Reading an antibody interface through substitutions: a MoaD/ThiS family protein as target

The target is a MoaD/ThiS family protein from Pseudomonadota, and the binder is an antibody Fv with a heavy and a light chain, each numbered sequentially as shown.

Target sequence: MSGTIELRAFMGLTDVFKERQWTNPTFFPLDQEVTGAELMAQLDIPMARVEVIFINRLAIAADDAVIQPGDRVALVPPGVPGPHRYLLGFKNRKD

Starting antibody, the first reference: VH: EVQLQQSGAELVRPGASVKLSCTTSGFPIEFMAIHWVKQRPEQGLEWIGRLIPMARTIKYDPKFQGKATITVDTSSNTAYLHLSSLTSEDTAVYYCDGSKLFSPITYWGPGTSVTVSS VL: DIVMTQSPSSLTVTTGEKVTMTCKSSQSLYFSSRGKDLLTWYQQKPGQSPKLLIYWASTRASGVPDRFTGSGSGTDFTLSISGVQAEDLAVYYCQNTYEEPRTFGAGTKLELK

Modelled complex:
Amino acid sequence: MSGTIELRAFMGLTDVFKERQWTNPTFFPLDQEVTGAELMAQLDIPMARVEVIFINRLAIAADDAVIQPGDRVALVPPGVPGPHRYLLGFKNRKD
Amino acid sequence: EVQLQQSGAELVRPGASVKLSCTTSGFPIEFMAIHWVKQRPEQGLEWIGRLIPMARTIKYDPKFQGKATITVDTSSNTAYLHLSSLTSEDTAVYYCDGSKLFSPITYWGPGTSVTVSS
Amino acid sequence: DIVMTQSPSSLTVTTGEKVTMTCKSSQSLYFSSRGKDLLTWYQQKPGQSPKLLIYWASTRASGVPDRFTGSGSGTDFTLSISGVQAEDLAVYYCQNTYEEPRTFGAGTKLELK
């Protein structure tokens, strides 16, 4: 079972893509499911820089994400406002 | 099927340098993790370091900092291990092993024998 | 660095016997997001490169006979061979694949009599 995943970065995470000369989105093959933690570790992206992962437009906390071959994946840093924070139980600090 | 090919045996003098190659086939090296491993005669395996071409990152065991330099040419699907200032301690077989990113499955090259003779 | 300690250093057995060898790590290798211990076993036959045998402590690689069994968790791991065969003559290495440097154990040499 194989497929290509589409990986996109939001906000300050685009710096990582730029440093690596990746397009945003970037694409790579995946043969089997991978966890969000495994994805971050192998791509050398610190987990602390990613709060939420969107998989096929559905928000999932980065710690809980499981990515399948063929998925469209977006990495979202901490503190980005939106309904995903409420639905996933994150609290915004009063800023 | 992923396969790794390695360059031929090297006989070198102390103080010289050598550049070993590891060429992948059956899958683009860009989307692999490539590791280098040293095995001295009749001894165990030592992890030297790894390269992830897509991420443009390299890590070394501190013991090999300054001794080993890992590079890659993704257009030729070839990773390189450069060993500098060779001594008898560097006499070993050097393996490359690789996996597709995010896969625990490893593929091993046949190894390159390096003999440093005084 | 994670230290990997294998024992015994060598074993001599006859074909058909069961063999057990151990690998201990100085830290837990359990990776909670995968729910697996990131411990890898390799077989290196004389004159050959290492071959992947078992990954995630207990999952056999493709083509590996079911007489090879990996078990254990945390820091204590075991490789067993039920009904040892002549082609199993090799050195068996464990490797920490949890963090870098991905350190190896010293190996257990299996000899047949």
């Amino acid at each position: 079972m194989s497929g290509t995943i589409e990986l996109r970065a939001f906000m300050g995470l685009t710096d990582v893509f730029k440093e690596r000369q990746w397009t945003n989105p970037t694409f790579f093959p995946l043969d089997q499911e991978v966890t969000g933690a495994e994805l971050m570790a192998q791509l050398d992206i610190p987990m602390a820089r990613v709060e939420v992962i969107f998989i096929n437009r559905l928000a999932i906390a980065a710690d809980d994400a499981v990515i399948q071959p063929g998925d469209r994946v977006a990495l979202v840093p901490p503190g980005v406002p939106g309904p995903h924070r409420y639905l996933l139980g994150f609290k915004n600090r009063k800023d | 099927e992923v396969q790794l090919q390695q360059s031929g045996a090297e006989l070198v003098r102390p103080g010289a340098s050598v550049k070993l190659s590891c060429t992948t086939s059956g899958f683009p090296i860009e989307f692999m993790a490539i590791h280098w491993v040293k095995q001295r005669p009749e001894q165990g395996l030592e992890w030297i370091g790894r390269l992830i071409p897509m991420a443009r990152t390299i890590k070394y065991d501190p013991k090999f900092q300054g001794k080993a330099t890992i590079t890659v040419d993704t257009s030729s699907n070839t990773a390189y291990l450069h060993l500098s200032s060779l001594t008898s301690e560097d006499t070993a077989v050097y393996y490359c092993d690789g996996s597709k990113l995010f896969s625990p499955i490893t593929y091993w090259g046949p190894g390159t024998s390096v003999t440093v003779s005084s | 660095d994670i230290v990997m300690t294998q024992s015994p250093s060598s074993l001599t057995v006859t074909t058909g016997e069961k063999v057990t060898m151990t690998c201990k790590s100085s830290q837990s290798l359990y990776f909670s997001s995968r729910g697996k211990d990131l411990l890898t076993w390799y077989q290196q036959k004389p004159g050959q490169s290492p071959k992947l045998l078992i990954y995630w402590a207990s999952t056999r690689a493709s083509g590996v006979p079911d007489r090879f069994t990996g078990s254990g968790s945390g820091t204590d791991f075991t490789l067993s061979i039920s009904g040892v065969q002549a082609e199993d003559l090799a050195v068996y290495y464990c490797q920490n694949t949890y963090e870098e440097p991905r350190t190896f154990g010293a190996g257990t040499k299996l000899e047949l009599k």

Every structure and outcome below is computed, a predicted change in binding and not a measured one.

What happens with F to L at position 27 of the heavy chain, in CDR-H1? The substitution is predicted to be harmless, leaving the variant about level with the reference, which stays as it was. In the reference, heavy F27 rests against target P29; L27 has no steady contact with the target. Nearby, heavy M54 picks up target P29 and heavy L101 picks up target F28, while heavy F31 lets go of target F28. These neighboring contacts may make up for the lost one.

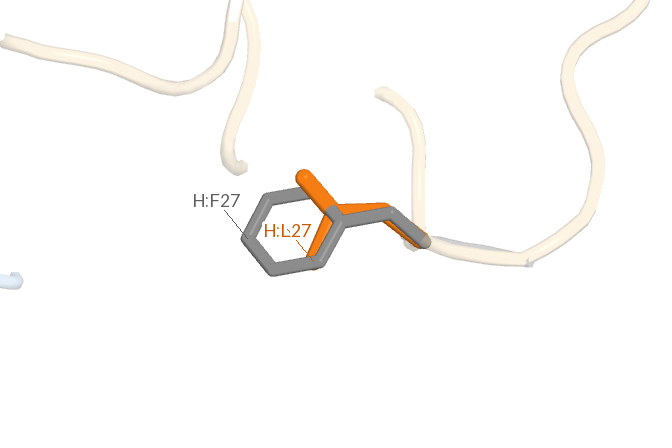
Heavy F27L, with the old side chain in gray and the new one in orange; no target residue is close enough to be drawn. Here and below, any dashes link polar atoms that lie close in one sampled model; a bond that most other predictions lack is treated as absent in the text.

How does the design respond to R to F at position 50 of the heavy chain, in CDR-H2? The predicted effect is strongly negative, and the reference is kept. Heavy R50 forms a salt bridge with target D44. The model of the variant does not settle on a reliable arrangement, so no new contacts can be read. A likely reason is charge: phenylalanine cannot pair with the acidic D44.

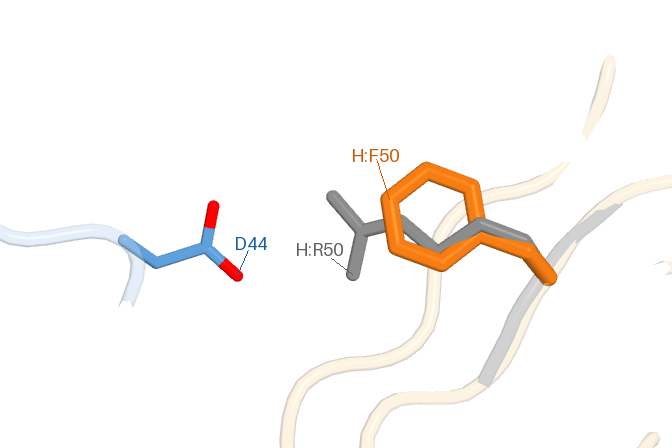
Heavy R50F laid onto the reference pose, with target D44 drawn.

Can heavy position 31, in CDR-H1, go from F to Y? This substitution is expected to hurt, and the reference does not change. Heavy F31 lies against target F28 and P29, both nonpolar. The pose of Y31 is too uncertain to interpret, but tyrosine adds a polar hydroxyl to the ring, which may suit these neighbors less well.

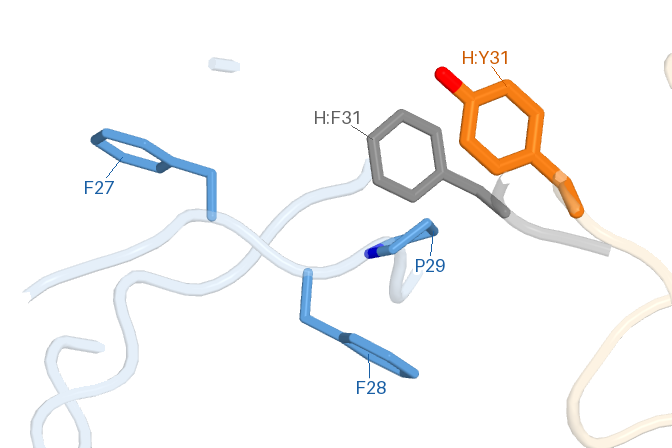
Heavy F31Y, with target F27, F28 and P29 drawn.

What if two substitutions come together, F to R at position 102 of the heavy chain (CDR-H3) and R to K at position 34 of the light chain (CDR-L1)? The pair is computed to be highly unfavorable, so the reference stands. Heavy F102 touches more of the target than any other binder residue: F28, L30, V34, E38, L39, Q42 and L43. Light R34 forms salt bridges with target E33 and E38 and hydrogen-bonds to the backbone of E33. Neither new residue is placed reliably. Putting a charge among so many nonpolar residues is a plausible problem, since lysine at least keeps the charge of light R34, but this variant cannot separate the two effects.

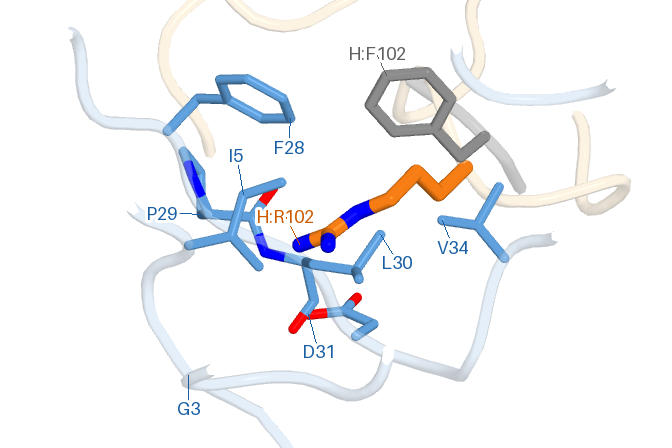
Heavy F102R laid onto the reference pose, with target G3, I5, F28, P29, L30, D31 and V34 drawn.

Would F to Y at heavy position 102, on its own, be a gentler test of the same place? By the score the variant is inferior, and the reference is retained. The ring is kept and only a hydroxyl is added, yet the model gives no dependable position for Y102. The surroundings of heavy F102 are mostly nonpolar, so the added polarity may be what costs the variant here.

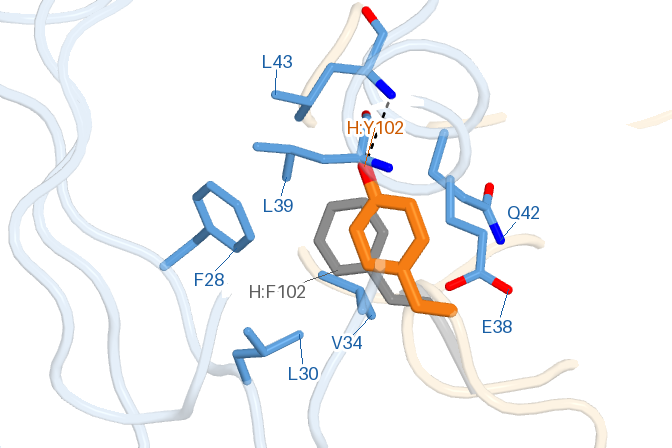
Heavy F102Y, with target F28, L30, V34, E38, L39, Q42 and L43 drawn.

What does S to P at position 33 of the light chain, in CDR-L1, do? It is predicted to be helpful, and the variant becomes the new reference. Light S33 comes only marginally near target T35 and A37, whereas P33 makes firm contact with both. Proline offers a larger, nonpolar side chain than serine, which probably accounts for the closer packing.

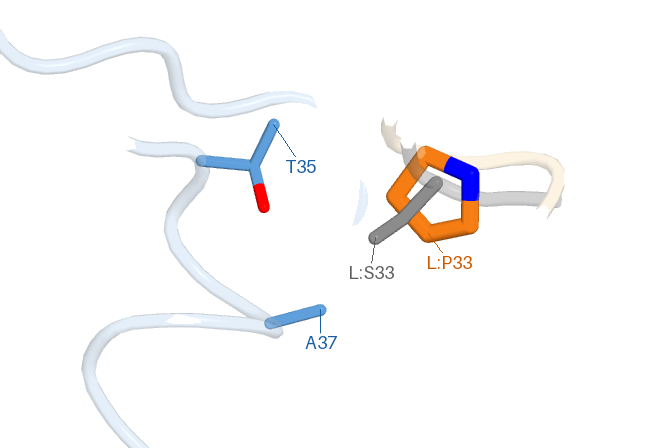
Light S33P, with target T35 and A37 drawn.

With light P33 in place, what follows from R to Y at position 50 and F to M at position 102, both in the heavy chain? The predicted effect is negative, and large; the reference is unchanged. Heavy R50 holds its salt bridge with target D44, and heavy F102 packs against target L30, V34, L39, Q42 and L43 while its backbone hydrogen-bonds to Q42. Neither replacement gets a trustworthy pose. Tyrosine, like phenylalanine before it, lacks the positive charge that pairs with D44, and methionine lacks an aromatic ring. How much each contributes is not resolved.

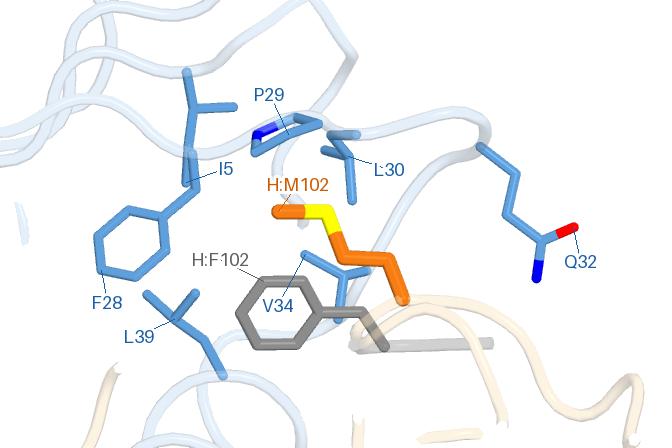
Heavy F102M laid onto the reference pose, with target I5, F28, P29, L30, Q32, V34 and L39 drawn.

Returning to heavy position 27, does F to P behave as F to L did? It is computed to be unfavorable, and the reference holds. P27, like L27, has no steady contact with the target, so losing the touch on target P29 cannot by itself explain the difference. Here the whole pose shifts: the salt bridge from heavy K100 to target D31 goes, as does the backbone hydrogen bond from heavy F102 to target Q42. Proline's rigid backbone may disturb the loop.

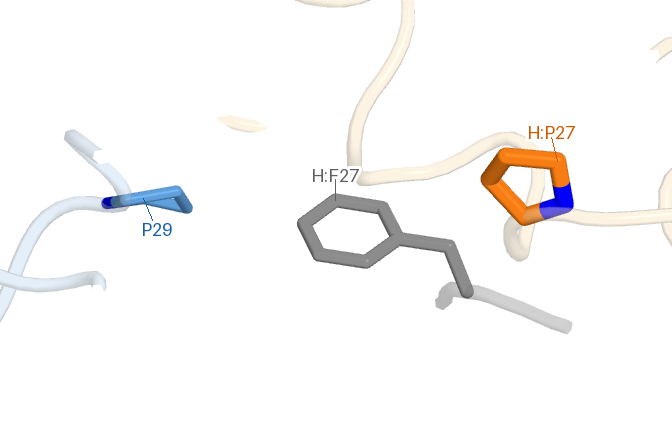
Heavy F27P, with target P29 drawn.

What does A to V at position 55 of the heavy chain, in CDR-H2, bring? It is predicted to be neutral, and the reference remains. The backbone of heavy A55 hydrogen-bonds to target R20, and its small side chain meets target L43. V55 keeps that hydrogen bond and reaches R20, W22, F28 and L43. Meanwhile heavy F27 loses target P29, heavy I52 loses target Q42, and heavy M54 trades target W22 for P29. The gains and losses may roughly cancel.

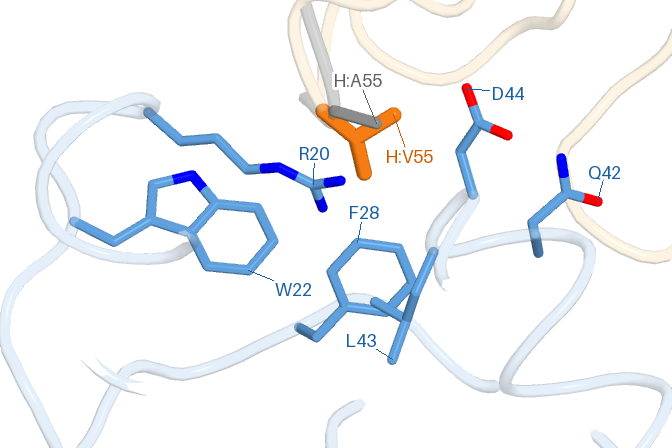
Heavy A55V, with target R20, W22, F28, Q42, L43 and D44 drawn.

How does the reference take F to I at position 31 together with K to L at position 100, both in the heavy chain? The pair is expected to hurt, so it is not carried forward. I31 still packs on target P29 and exchanges F28 for M1. L100 has no steady contact, where heavy K100 had a salt bridge with target D31. Loss of that charge pair is a reasonable suspect, but the two substitutions were not tested apart.

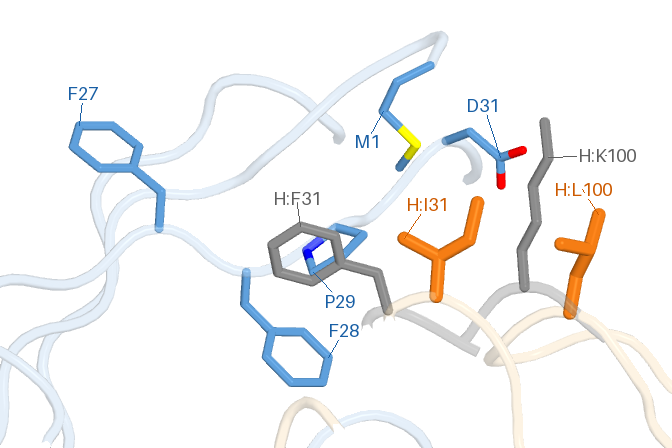
Heavy F31I and K100L, with target M1, F27, F28, P29 and D31 drawn.

Does K to R at position 59 of the heavy chain, in CDR-H2, matter? It is predicted to be harmless, with no real change, and the reference stays. Heavy K59 is only at the margin of target D44, and R59 makes no steady contact. Both side chains are positively charged, and neither seems to be doing much at the interface.

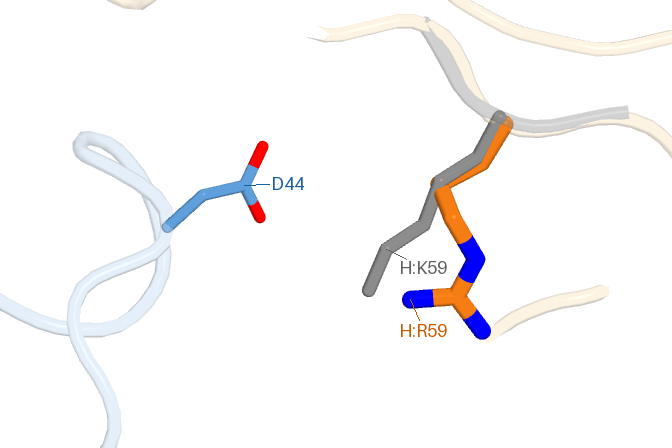
Heavy K59R, with target D44 drawn.

And S to A at position 103 of the heavy chain, in CDR-H3? The predicted effect is close to nil, and the reference is kept. Heavy S103 has only a faint contact with target Q32, which A103 does not keep. Removing a small polar group that was hardly engaged would be expected to cost little.

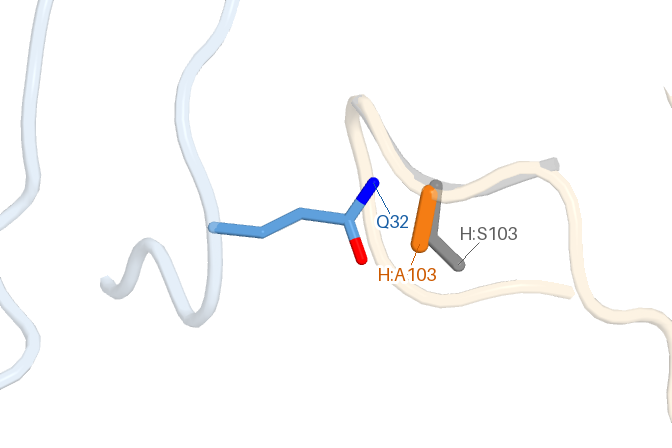
Heavy S103A, with target Q32 drawn.

What becomes of the interface with T to Y at position 57 of the heavy chain, in CDR-H2? The variant is far inferior by the score, and the reference does not move. Heavy T57 packs on target D44 and hydrogen-bonds to it. Y57 has no reliable pose. Tyrosine also carries a hydroxyl, so size is the likelier difficulty: the side chain is much larger than threonine's.

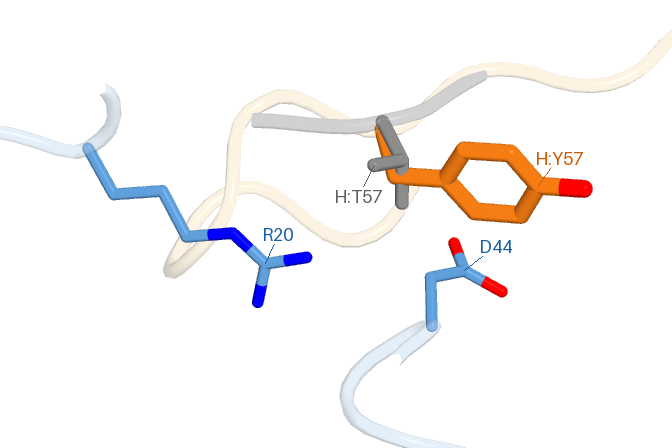
Heavy T57Y laid onto the reference pose, with target R20 and D44 drawn.

Can tryptophan serve at two heavy-chain positions at once, F to W at position 31 and R to W at position 56? The pair is computed to be very unfavorable, and the reference persists. Heavy F31 packs on target F28 and P29. Heavy R56, in CDR-H2, packs on target R20 and Q21, and its side chain hydrogen-bonds to the backbone of R20 and to Q21. Neither tryptophan is modelled with confidence. W56 cannot reproduce arginine's charge or its full hydrogen bonding, while W31 is bulkier than phenylalanine; the blame cannot be divided between them.

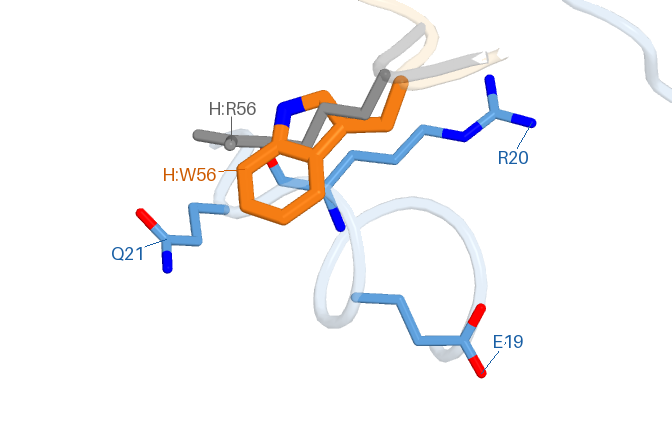
Heavy R56W, with target E19, R20 and Q21 drawn.

What results from I to V at position 52 of the heavy chain (CDR-H2) combined with R to A at position 34 of the light chain? This is predicted to be severely harmful, and the reference is retained. Heavy I52 makes a single contact, with target Q42. Light R34 pairs with target E33 and E38. No dependable pose emerges for the variant. I to V is a mild change in size, whereas alanine removes a charge facing two acids, so the light chain is the more likely source, though this remains unproven.

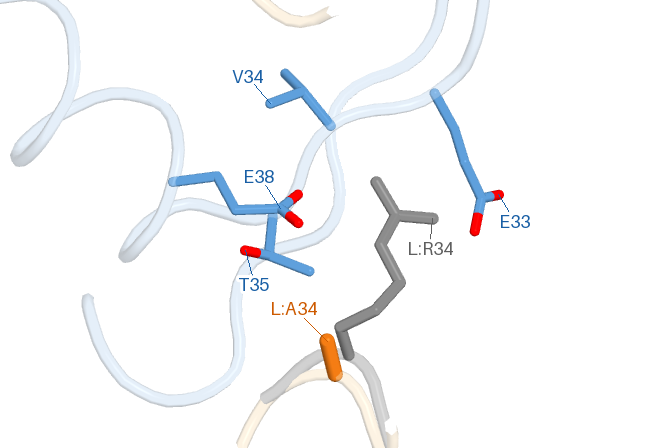
Light R34A laid onto the reference pose, with target E33, V34, T35 and E38 drawn.

What about a change of character at the same heavy position, I to K at 52? The predicted effect is positive, and this variant becomes the reference. Where heavy I52 only packed on target Q42, K52 forms a salt bridge with target D44 and its side chain hydrogen-bonds to the backbone of A41 and Q42. Some contacts slip elsewhere, including heavy F27 on target P29 and heavy A55 on target L43. The new pairing of opposite charges plausibly outweighs them.

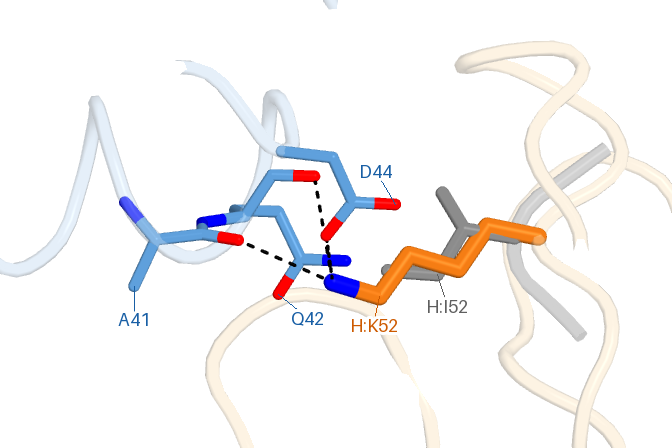
Heavy I52K, with target A41, Q42 and D44 drawn.

Against this new reference, does heavy position 102 accept F to K? The substitution is expected to hurt badly, and the reference stays. Heavy F102 packs on target F28, L30, V34, L39 and Q42, with backbone hydrogen bonds to Q32 and Q42. K102 is given no dependable position. A charged side chain in place of an aromatic one is a poor match for mostly nonpolar neighbors.

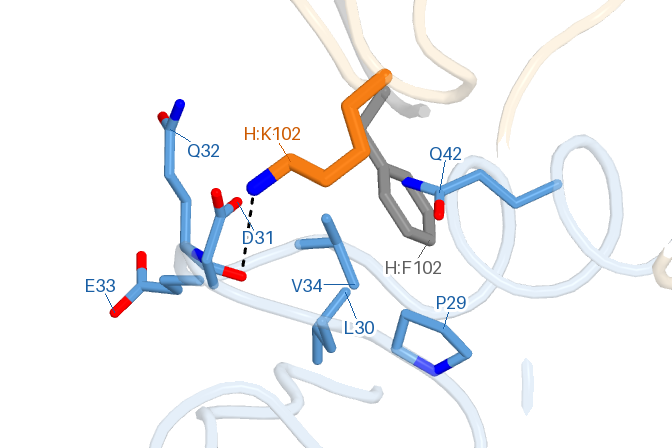
Heavy F102K, with target P29, L30, D31, Q32, E33, V34 and Q42 drawn.

What do F to L at position 31 and A to V at position 55 of the heavy chain do together? The pair is computed to be favorable, and the variant is carried forward as the reference. L31 keeps target P29 but gives up M1. V55 retains the backbone hydrogen bond to target R20 and adds packing on R20, W22, F28 and L43. The added nonpolar contact from V55 may help, but A to V was neutral in an earlier reference without K52, and F to L was never tried alone, so the gain belongs to the pair.

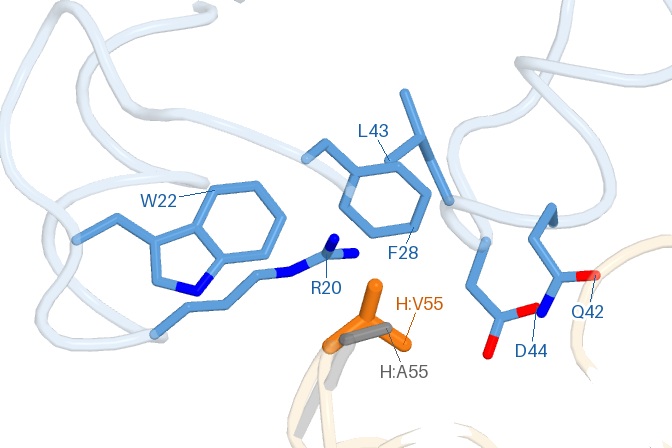
Heavy A55V, with target R20, W22, F28, Q42, L43 and D44 drawn.

This last variant is the best design overall. It differs from the starting antibody by light S33P and heavy I52K, F31L and A55V, and is predicted to be far superior to it.

Final antibody: VH: EVQLQQSGAELVRPGASVKLSCTTSGFPIELMAIHWVKQRPEQGLEWIGRLKPMVRTIKYDPKFQGKATITVDTSSNTAYLHLSSLTSEDTAVYYCDGSKLFSPITYWGPGTSVTVSS VL: DIVMTQSPSSLTVTTGEKVTMTCKSSQSLYFSPRGKDLLTWYQQKPGQSPKLLIYWASTRASGVPDRFTGSGSGTDFTLSISGVQAEDLAVYYCQNTYEEPRTFGAGTKLELK

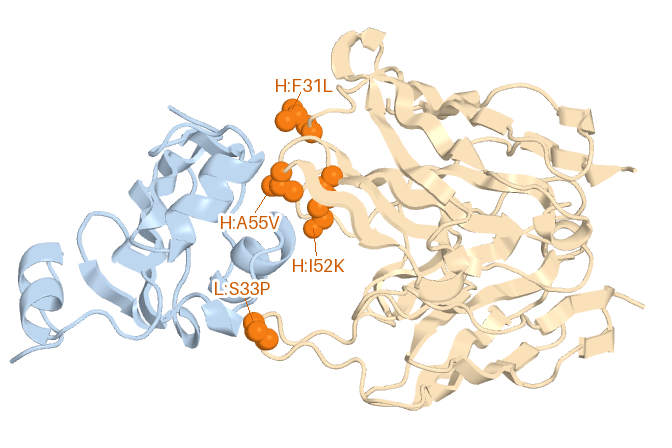
The whole final complex, with the target in pale blue, the binder in pale orange, and the side chains that differ from the start as orange spheres.

What, then, does this target want from a binder? The predictions favor positive charge facing target D44: arginine at heavy position 50, where both aromatic replacements did badly (one of them in a pair), and lysine at heavy position 52. They favor phenylalanine at heavy position 102, among target F28, L30, V34 and L39; a hydroxyl, a positive charge and, in a pair, methionine all fared worse. Small, polar threonine at heavy position 57 looks better than bulky tyrosine.

Other positions call for more caution. Arginine at heavy position 56 and light position 34 makes good polar contacts, but both were changed only in pairs. Heavy position 31 meets nonpolar residues and appears to suit leucine when valine is at 55, while tyrosine does poorly there. Proline at light position 33 is favored for its contact with target T35 and A37, but proline at heavy position 27 is not, although leucine is tolerated. Heavy positions 59 and 103 seem to matter little in the changes tried. The predictions advise against removing the charges that face D44, placing polar or charged groups at heavy position 102, and adding bulk at heavy position 57.